The starting design is a 74-residue minibinder with three helices, set against an Hsp20/alpha crystallin family protein. Its first helix lies across the target's strands, while its second and third flank a phenylalanine-rich helix near the target's N-terminus.

Target sequence: MSYDDFFREFDHVFSGMSGPRRFGGFVPNADAYVTDDGATLIVEVELAGVQPEHIRVAVEGRRLYIAGKREPTIKARRGTLLLKEIGHGEFAKEILLPAPIEEGEVSAVYRDGILTISLPIARDRELAPIIHTELRMTIRRMPV

Starting design: QRRPSLVEAFFAPIDMRRRFNRAIREERRKDPGSRKLRLLQEMLARLRRGGFDADAEQYSRATAIAESFLKALQ

A model of the two together, with the target as the first chain:
Amino acid sequence: MSYDDFFREFDHVFSGMSGPRRFGGFVPNADAYVTDDGATLIVEVELAGVQPEHIRVAVEGRRLYIAGKREPTIKARRGTLLLKEIGHGEFAKEILLPAPIEEGEVSAVYRDGILTISLPIARDRELAPIIHTELRMTIRRMPV
Amino acid sequence: QRRPSLVEAFFAPIDMRRRFNRAIREERRKDPGSRKLRLLQEMLARLRRGGFDADAEQYSRATAIAESFLKALQ
């Protein structure tokens, strides 16, 4: 009935649960750098053996999200596993970027087992007065 | 009632925040002073604060509550 019930229920989902959280799967290695002209962030992710259609990438503000799956190279039941260090199955990675991204200009290329994501840095812009009014009181004092 | 994959669970909160951002833009255009706009903004703030470090079950429950909230605002 009341919208306060939704807020209370939502807040309850996360209260009292403080243990470490993991999505499962493996976390691929990545490097990140900024181009010499300072305009673009480049993220390179080690994903050898992954089909590009099995990768999903998203950007939200300053956060880059990468997830997908890597099929085992050996589907074979032709041996006994003696050493396992290569991650297979589902993977996920979240990267906090040092600058906000122009989301409409993000591109990615998969080549030679490396996923390369190009993330043009967004220019700062003056906020509209309405947006300032609606955001200022909630954001001004976040102790958290 | 199928169990979501890791990829689906990982992106569900992102997709939900995008839905709320779209709803907020549309409502602000129609009626910038509406109570509906303020309610949408309040739930979006919670979706942002609920965090990316929760487990898949927490995200699933939070997403379901947010979905029901959007439906109730129709």
């Amino acid at each position: 009935m009341s919208y306060d019930d939704f807020f209370r229920e939502f807040d309850h989902v996360f209260s009292g649960m403080s243990g470490p959280r993991r999505f499962g799967g493996f976390v691929p290695n990545a490097d990140a750098y900024v181009t010499d002209d300072g305009a673009t962030l480049i993220v390179e992710v080690e994903l050898a053996g992954v089909q590009p259609e099995h990768i999903r990438v998203a950007v939200e503000g300053r956060r880059l999200y990468i997830a997908g799956k890597r099929e085992p190279t050996i589907k074979a039941r032709r041996g006994t596993l003696l050493l396992k260090e290569i991650g297979h199955g589902e993977f996920a990675k979240e990267i906090l970027l040092p600058a906000p991204i122009e989301e409409g200009e993000v591109s990615a290329v998969y080549r030679d087992g490396i996923l390369t994501i190009s993330l043009p840095i967004a220019r700062d812009r003056e906020l509209a007065p309405i947006i300032h009014t609606e955001l200022r009181m909630t954001i001004r004092r976040m102790p958290v | 009632q199928r169990r979501p994959s890791l990829v689906e669970a990982f992106f569900a909160p992102i997709d939900m925040r995008r839905r709320f951002n779209r709803a907020i833009r549309e409502e602000r255009r129609k009626d910038p002073g509406s109570r509906k706009l303020r309610l949408l903004q309040e739930m979006l703030a919670r979706l942002r604060r609920g965090g990316f470090d929760a487990d898949a079950e927490q995200y699933s429950r939070a997403t379901a509550i947010a979905e029901s909230f959007l439906k109730a605002l129709q």

All structures and binding outcomes here are computed, and none has been tested experimentally. Substitutions are always in the binder, and each design is compared with the baseline, the best design up to that point.

## Positions 55 and 68

Loop residue Asp55 touches target Arg21, and Ser68 in helix 3 touches target Phe6. What is the predicted outcome of changing aspartate 55 to serine and serine 68 to arginine?

An improvement, making this the baseline. Ser55 only grazes the target, while Arg68 keeps Phe6 and adds a salt bridge to target Glu9. That charge pair is a plausible cause, though neither substitution is tried alone.

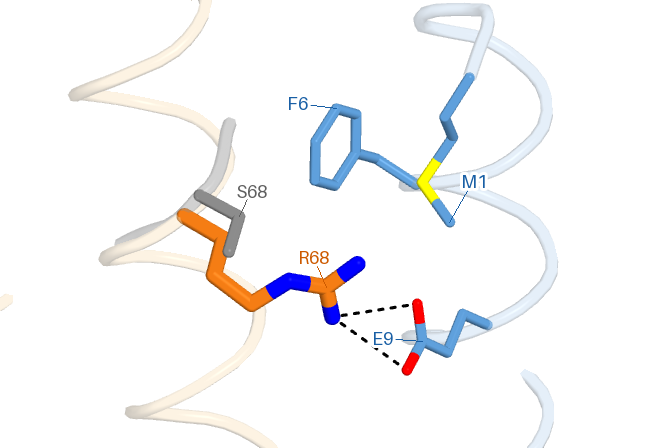
Serine 68 to arginine near target Phe6 and Glu9, with the old side chain gray, the new one orange and target residues blue. Throughout, dashed lines are the polar contacts of just the one model drawn; the text follows the consensus of the predictions, so the two can differ.

## Positions 15 and 62

Asp15 in helix 1 pairs with target Arg56, and Ala62 in helix 3 sits against target Phe10 and Phe14. Does changing aspartate 15 to histidine and alanine 62 to arginine weaken or strengthen predicted binding?

It weakens it, and the baseline stays. No reliable pose emerges. Histidine gives up the negative charge, and arginine may be too large for alanine's space.

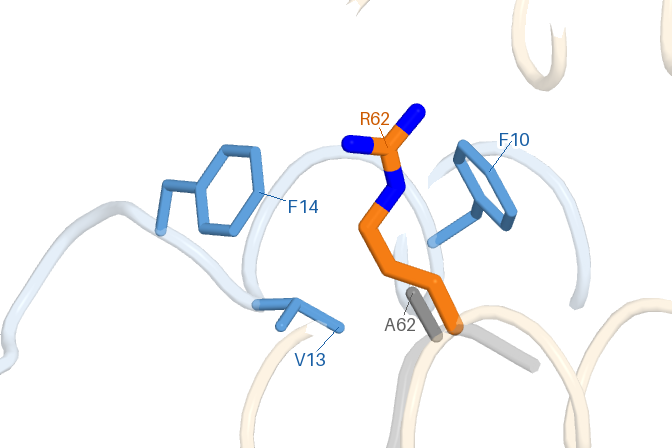
Alanine 62 to arginine, with target Phe10, Val13 and Phe14.

## Positions 7 and 13

In helix 1, Val7 rests on target Ala67 and Gly68, while Pro13 has no consistent contact. Is predicted binding better after valine 7 to threonine and proline 13 to tyrosine?

It is about the same, so neither is kept. Tyr13 reaches target Phe10 and Phe14, and Thr7 makes a backbone hydrogen bond with target Glu90. Binder Arg17 switches from target Glu60 to Glu94, and binder Asp15 loses its salt bridge, so gains and losses may cancel.

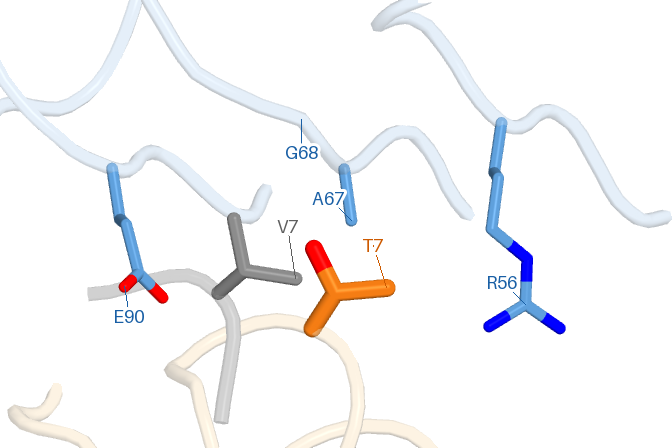
Valine 7 to threonine, with target Arg56, Ala67, Gly68 and Glu90.

## Positions 42 and 46

In helix 2, Glu42 touches target Phe7. Arg46 lies against target Phe7 and Phe10 and forms a salt bridge with Asp11. What is the computed outcome of glutamate 42 to leucine with arginine 46 to lysine?

A large reduction, and both are dropped. The placement becomes uncertain. Lysine keeps the charge but may lack the reach and flat guanidinium group that suit this site.

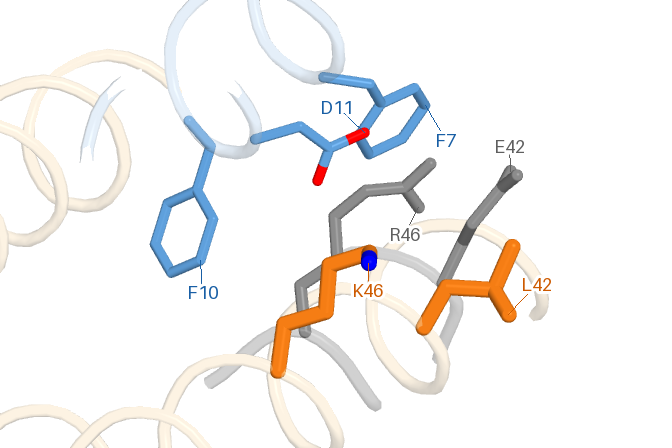
Arginine 46 to lysine and glutamate 42 to leucine, overlaid on the earlier pose with target Phe7, Phe10 and Asp11.

## Positions 11 and 46

Phe11 in helix 1 covers target Arg56, Val57, Ala58, Tyr65 and Ala67, while Arg46 pairs with target Asp11. Do phenylalanine 11 to tyrosine and arginine 46 to proline weaken or strengthen modelled binding?

They weaken it greatly and are discarded. There is no dependable pose. Proline could disrupt helix 2 besides removing the charge, and tyrosine brings a hydroxyl to a largely nonpolar patch.

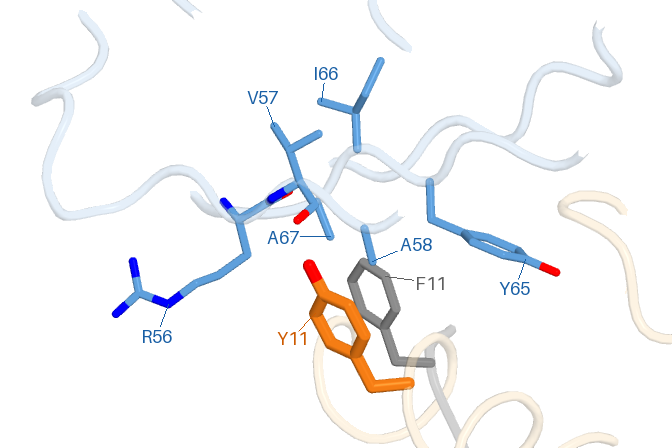
Phenylalanine 11 to tyrosine, with target Arg56, Ala58, Tyr65 and Ala67.

## Positions 11, 51 and 62

Phe11 lies on the target's strands, Ala62 meets target Phe10 and Phe14, and Gly51, ending helix 2, has no regular partner. Is predicted binding better after phenylalanine 11 to histidine, glycine 51 to valine and alanine 62 to valine?

No, it is far worse, and the baseline holds. With no trustworthy pose, causes are speculative: histidine is more polar than phenylalanine, and either valine could crowd its surroundings.

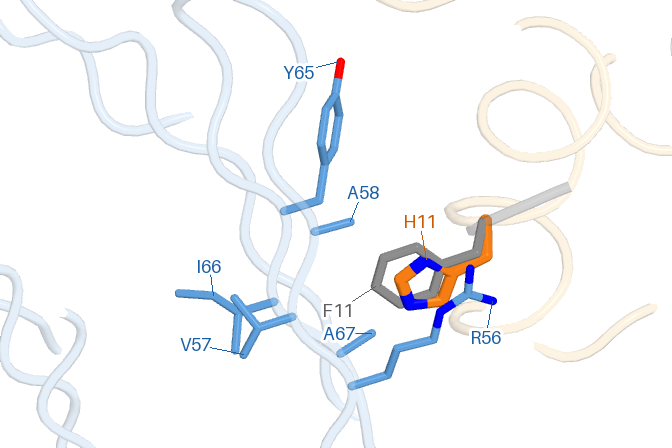
Phenylalanine 11 to histidine, overlaid on the earlier pose with target Arg56, Ala58, Tyr65 and Ala67.

## Positions 11, 14 and 15

Along helix 1, Phe11 and Ile14 both touch target Tyr65, and Asp15 pairs with target Arg56. What outcome is predicted for phenylalanine 11 to methionine, isoleucine 14 to phenylalanine and aspartate 15 to histidine?

A steep reduction, so none is kept. The binder finds no convincing position. Methionine is nonpolar but lacks a flat ring, so shape may matter here, although its neighbors change too.

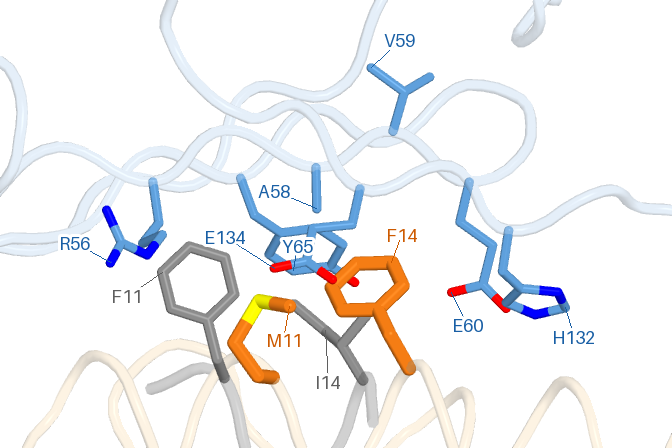
Phenylalanine 11 to methionine and isoleucine 14 to phenylalanine, with target Arg56, Ala58, Glu60 and Tyr65.

## Positions 10 and 47

Binder Phe10 in helix 1 contacts target Tyr65, Ala67 and Ala92, and Leu47 in helix 2 meets the target's own Phe10. Do phenylalanine 10 to tyrosine and leucine 47 to glutamine weaken or strengthen predicted binding?

They weaken it and are left behind. Tyr10 hydrogen-bonds to target Glu94 and touches Phe23 but leaves Tyr65, while Gln47 keeps its contact. Burying polar groups may cost more than the new bond returns.

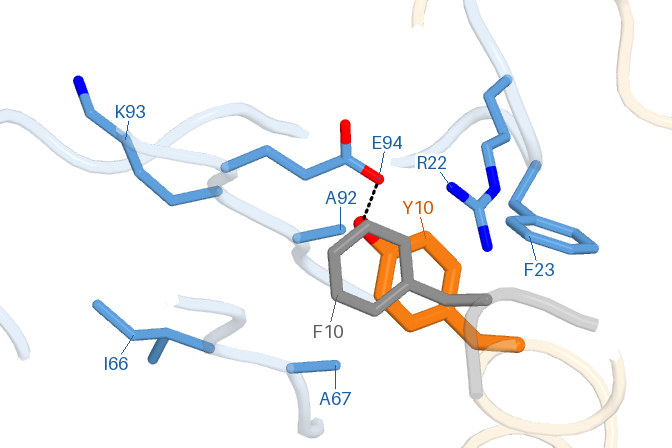
Phenylalanine 10 to tyrosine, with target Phe23, Ala67, Ala92 and Glu94.

## Positions 6, 68 and 69

Leu6 in helix 1 touches target Phe23, Gly24 and Glu90. In helix 3, Arg68 pairs with target Glu9, and Phe69 contacts target Tyr3, Phe6 and Phe7. Is modelled binding better after leucine 6 to glutamine, arginine 68 to lysine and phenylalanine 69 to isoleucine?

No, it is worse, and the baseline stands. Gln6 hydrogen-bonds to Gly24 and Glu90, but Lys68 misses Glu9 and Ile69 loses Tyr3. The looser hold on the target's helix probably outweighs those bonds.

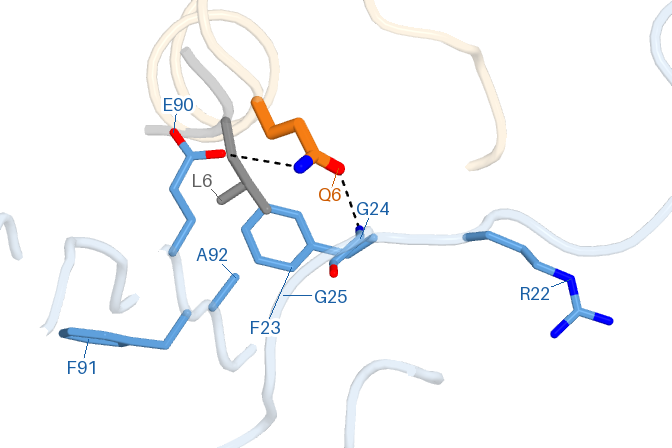
Leucine 6 to glutamine, with target Phe23, Gly24 and Glu90.

## Positions 7, 13 and 62

Val7 touches target Ala67 and Gly68, Pro13 lacks a stable partner, and Ala62 meets target Phe10 and Phe14. What is the predicted outcome of valine 7 to threonine, proline 13 to tyrosine and alanine 62 to glycine?

An improvement, and all three enter the baseline. Thr7 again bonds with target Glu90, and Tyr13 reaches Phe10 and Phe14, which Gly62 only brushes. The first two substitutions made little difference earlier, so glycine tips the balance in this setting. Removing the methyl may let those rings settle against Tyr13, consistent with the setbacks involving larger residues at 62.

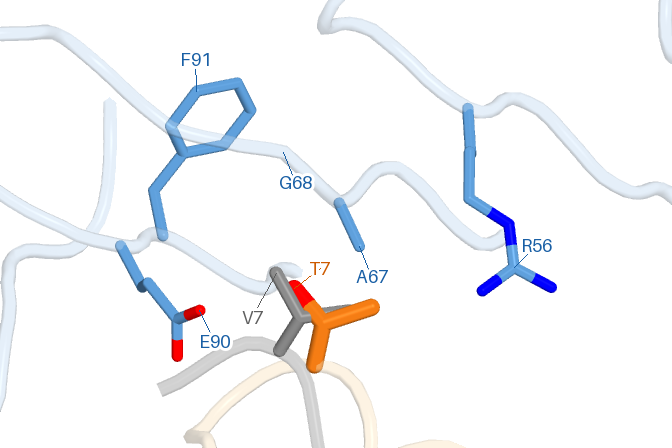
Valine 7 to threonine, with target Ala67, Gly68 and Glu90.

## Positions 46 and 55

Arg46 spans target Phe7, Phe10 and Asp11, while Ser55 makes no lasting contact. Do arginine 46 to leucine and serine 55 to methionine weaken or strengthen computed binding?

They weaken it and are not retained. Leu46 touches both rings but cannot pair with Asp11, and Met55 finds no partner. The missing salt bridge is the likeliest cause.

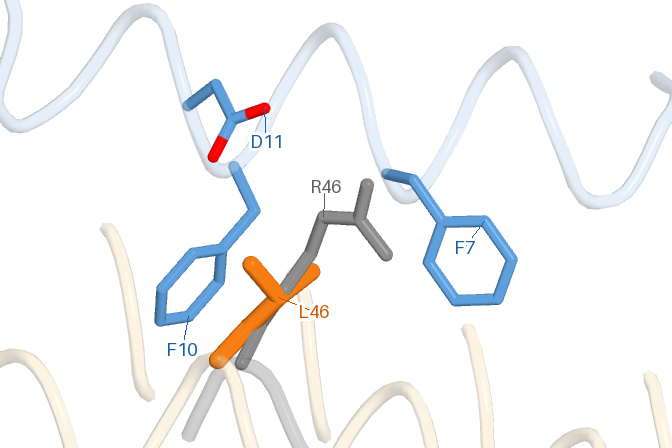
Arginine 46 to leucine, with target Phe7, Phe10 and Asp11.

## Positions 46 and 47

Arg46 and Leu47 both touch target Phe10, with the arginine also reaching Phe7 and Asp11. Is predicted binding better after arginine 46 to methionine and leucine 47 to glutamine?

No, it is worse, and the baseline remains. Both replacements touch the same target residues, but the salt bridge is gone. Length alone seems insufficient at 46, though the polar Gln47 may share the blame.

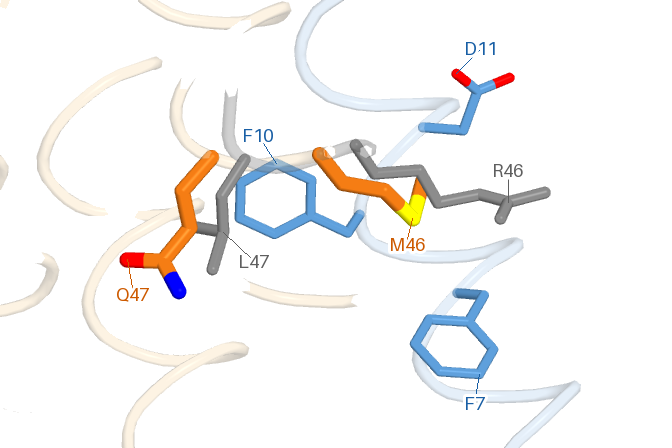
Arginine 46 to methionine and leucine 47 to glutamine, with target Phe7, Phe10 and Asp11.

## Positions 46 and 68

These arginines each combine a ring contact with a salt bridge, to target Asp11 and Glu9 respectively. What is the modelled outcome of arginine 46 to asparagine with arginine 68 to tyrosine?

A reduction, so both arginines stay. Asn46 reaches only target Phe10, and Tyr68 only Phe6. Losing both charge pairs probably explains the decline.

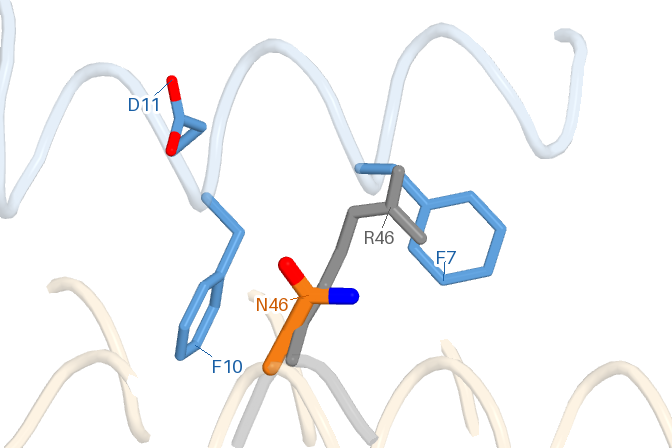
Arginine 46 to asparagine, with target Phe7, Phe10 and Asp11.

## Positions 17, 52 and 53

Arg17 in helix 1 pairs with target Glu94, close to the like-charged Arg63. In the loop, Phe52 touches target Glu94 and Asp53 touches target Val27. Do arginine 17 to lysine, phenylalanine 52 to glutamine and aspartate 53 to glutamine weaken or strengthen predicted binding?

They weaken it and are set aside. Lys17 keeps the salt bridge and adds a hydrogen bond to target Tyr65, but both glutamines scarcely reach the target. Reduced loop contact may contribute.

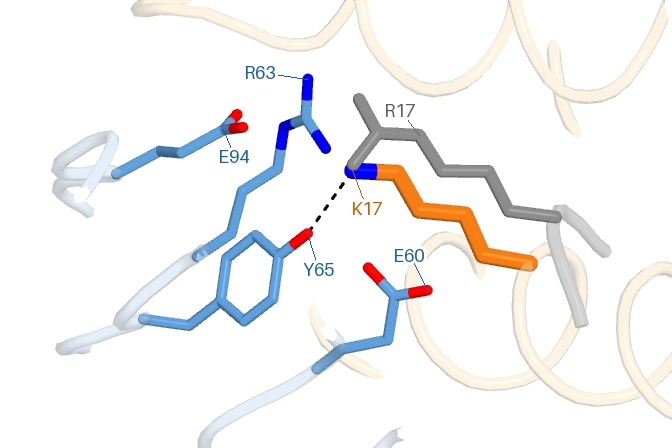
Arginine 17 to lysine, with target Glu60, Arg63, Tyr65 and Glu94.

## Positions 14, 42 and 54

Ile14 touches target Tyr65, Glu42 touches target Phe7, and loop residue Ala54 touches target Phe14. Is computed binding better after isoleucine 14 to phenylalanine, glutamate 42 to aspartate and alanine 54 to phenylalanine?

No, it is far worse, and nothing carries forward. Positions 42 and 54 keep their partners, and the new ring at 14 adds target Ala58, Glu60 and His132. However, the binder shifts and its Phe11 loses target Ala67, suggesting that the added bulk disturbs the fit.

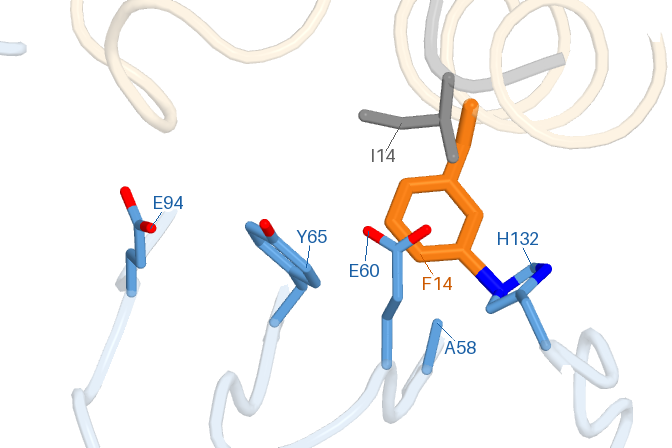
Isoleucine 14 to phenylalanine, with target Ala58, Glu60, Tyr65 and His132.

## Positions 47 and 50

In helix 2, Leu47 contacts target Phe10, and Gly50 just grazes target Phe14. What outcome is predicted for leucine 47 to alanine with glycine 50 to alanine?

An improvement, giving a new baseline. Ala47 keeps Phe10 and Ala50 rests on Phe14. The binder shifts, its Phe11 gaining target Val57 and Ala58 while its Leu6 loses some contacts. Small, nonpolar, helix-favoring residues may seat the rings better.

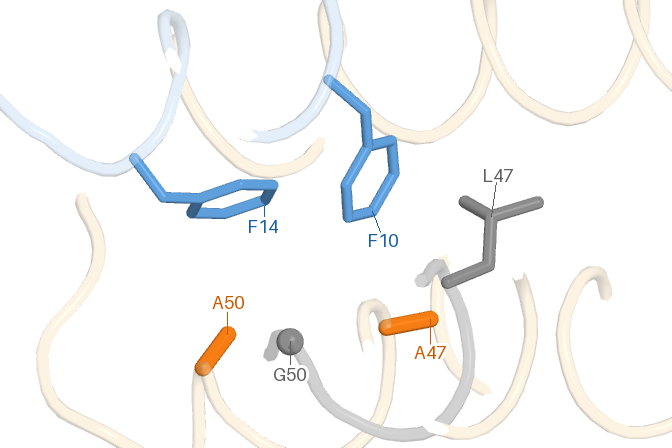
Leucine 47 to alanine and glycine 50 to alanine, with target Phe10 and Phe14.

## Positions 11, 49 and 50

Phe11 covers the strand patch that includes target Tyr65 and Ala67, Ala50 touches target Phe14, and Arg49 in helix 2 has no steady partner. Do phenylalanine 11 to tyrosine, arginine 49 to threonine and alanine 50 to glycine weaken or strengthen predicted binding?

They weaken it sharply and are dropped. Tyr11 hydrogen-bonds to the backbone of target Val57 but leaves Tyr65 and Ala67. Gly50 hardly meets Phe14, and Thr49 stays unengaged. Lost nonpolar packing is the probable cost.

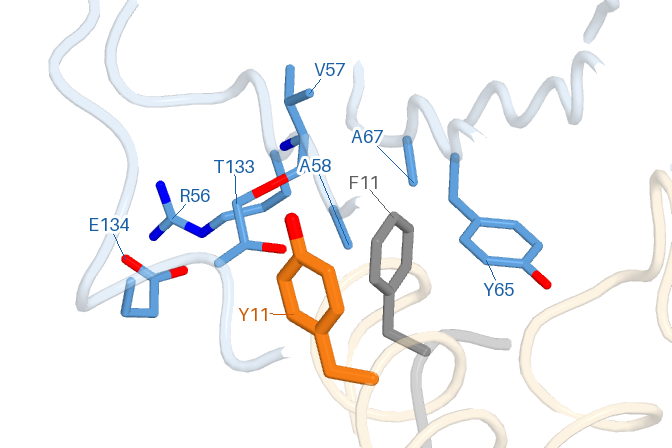
Phenylalanine 11 to tyrosine, with target Val57, Tyr65 and Ala67.

## Positions 25, 42 and 52

Arg25 in helix 1 has no regular contact, Glu42 touches target Phe7, and Phe52 now contacts target Phe23, Tyr65, Ala92, Lys93 and Glu94. Is predicted binding better after arginine 25 to asparagine, glutamate 42 to tryptophan and phenylalanine 52 to arginine?

Yes, and all three are kept. Trp42 lies against Phe7, neither Asn25 nor Arg52 holds the target, and binder Leu6 regains target Phe91, Ala92 and its backbone bond with Glu90. Tryptophan's broad ring may suit Phe7, but the contacts do not explain why giving up Phe52 is tolerated.

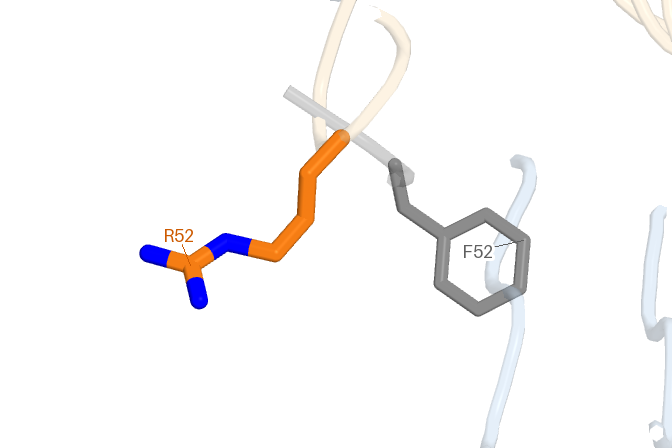
Phenylalanine 52 to arginine, with the old binder overlaid on the new pose and no target residue close enough to draw.

## What the target wants

That last design is the best overall, with a confidently modelled interface and far better predicted binding than the start.

Final design: QRRPSLTEAFFAYIDMRRRFNRAINEERRKDPGSRKLRLLQWMLARARRAGRDASAEQYSRGTAIAERFLKALQ

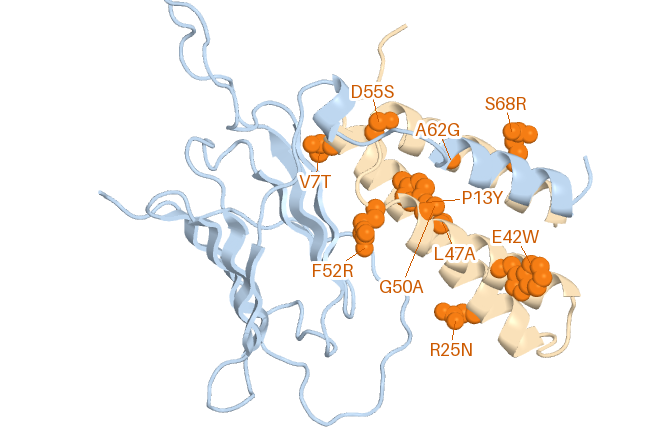
The final complex, with the target pale blue, the binder pale orange and side chains that differ from the start as orange spheres.

On the target's strands, the predictions favor nonpolar side chains at binder Leu6, Phe10, Phe11 and Ile14, with Arg17 and Arg18 pairing with nearby target glutamates. Every design that replaces Phe11 fares far worse, though always alongside other substitutions.

Around the target's helix, they favor hydrophobic cover from binder Tyr13, Leu39, Trp42, Met43 and Phe69, with small residues at 47, 50, 54 and 62 near target Phe10 and Phe14. Arginine is preferred at 46 and 68, where it can both lie against a ring and reach target Asp11 or Glu9.

The predictions argue against replacing either of those arginines, even with lysine, adding bulk at 14 or 62, and trading nonpolar packing at 6, 10 or 11 for a hydrogen bond.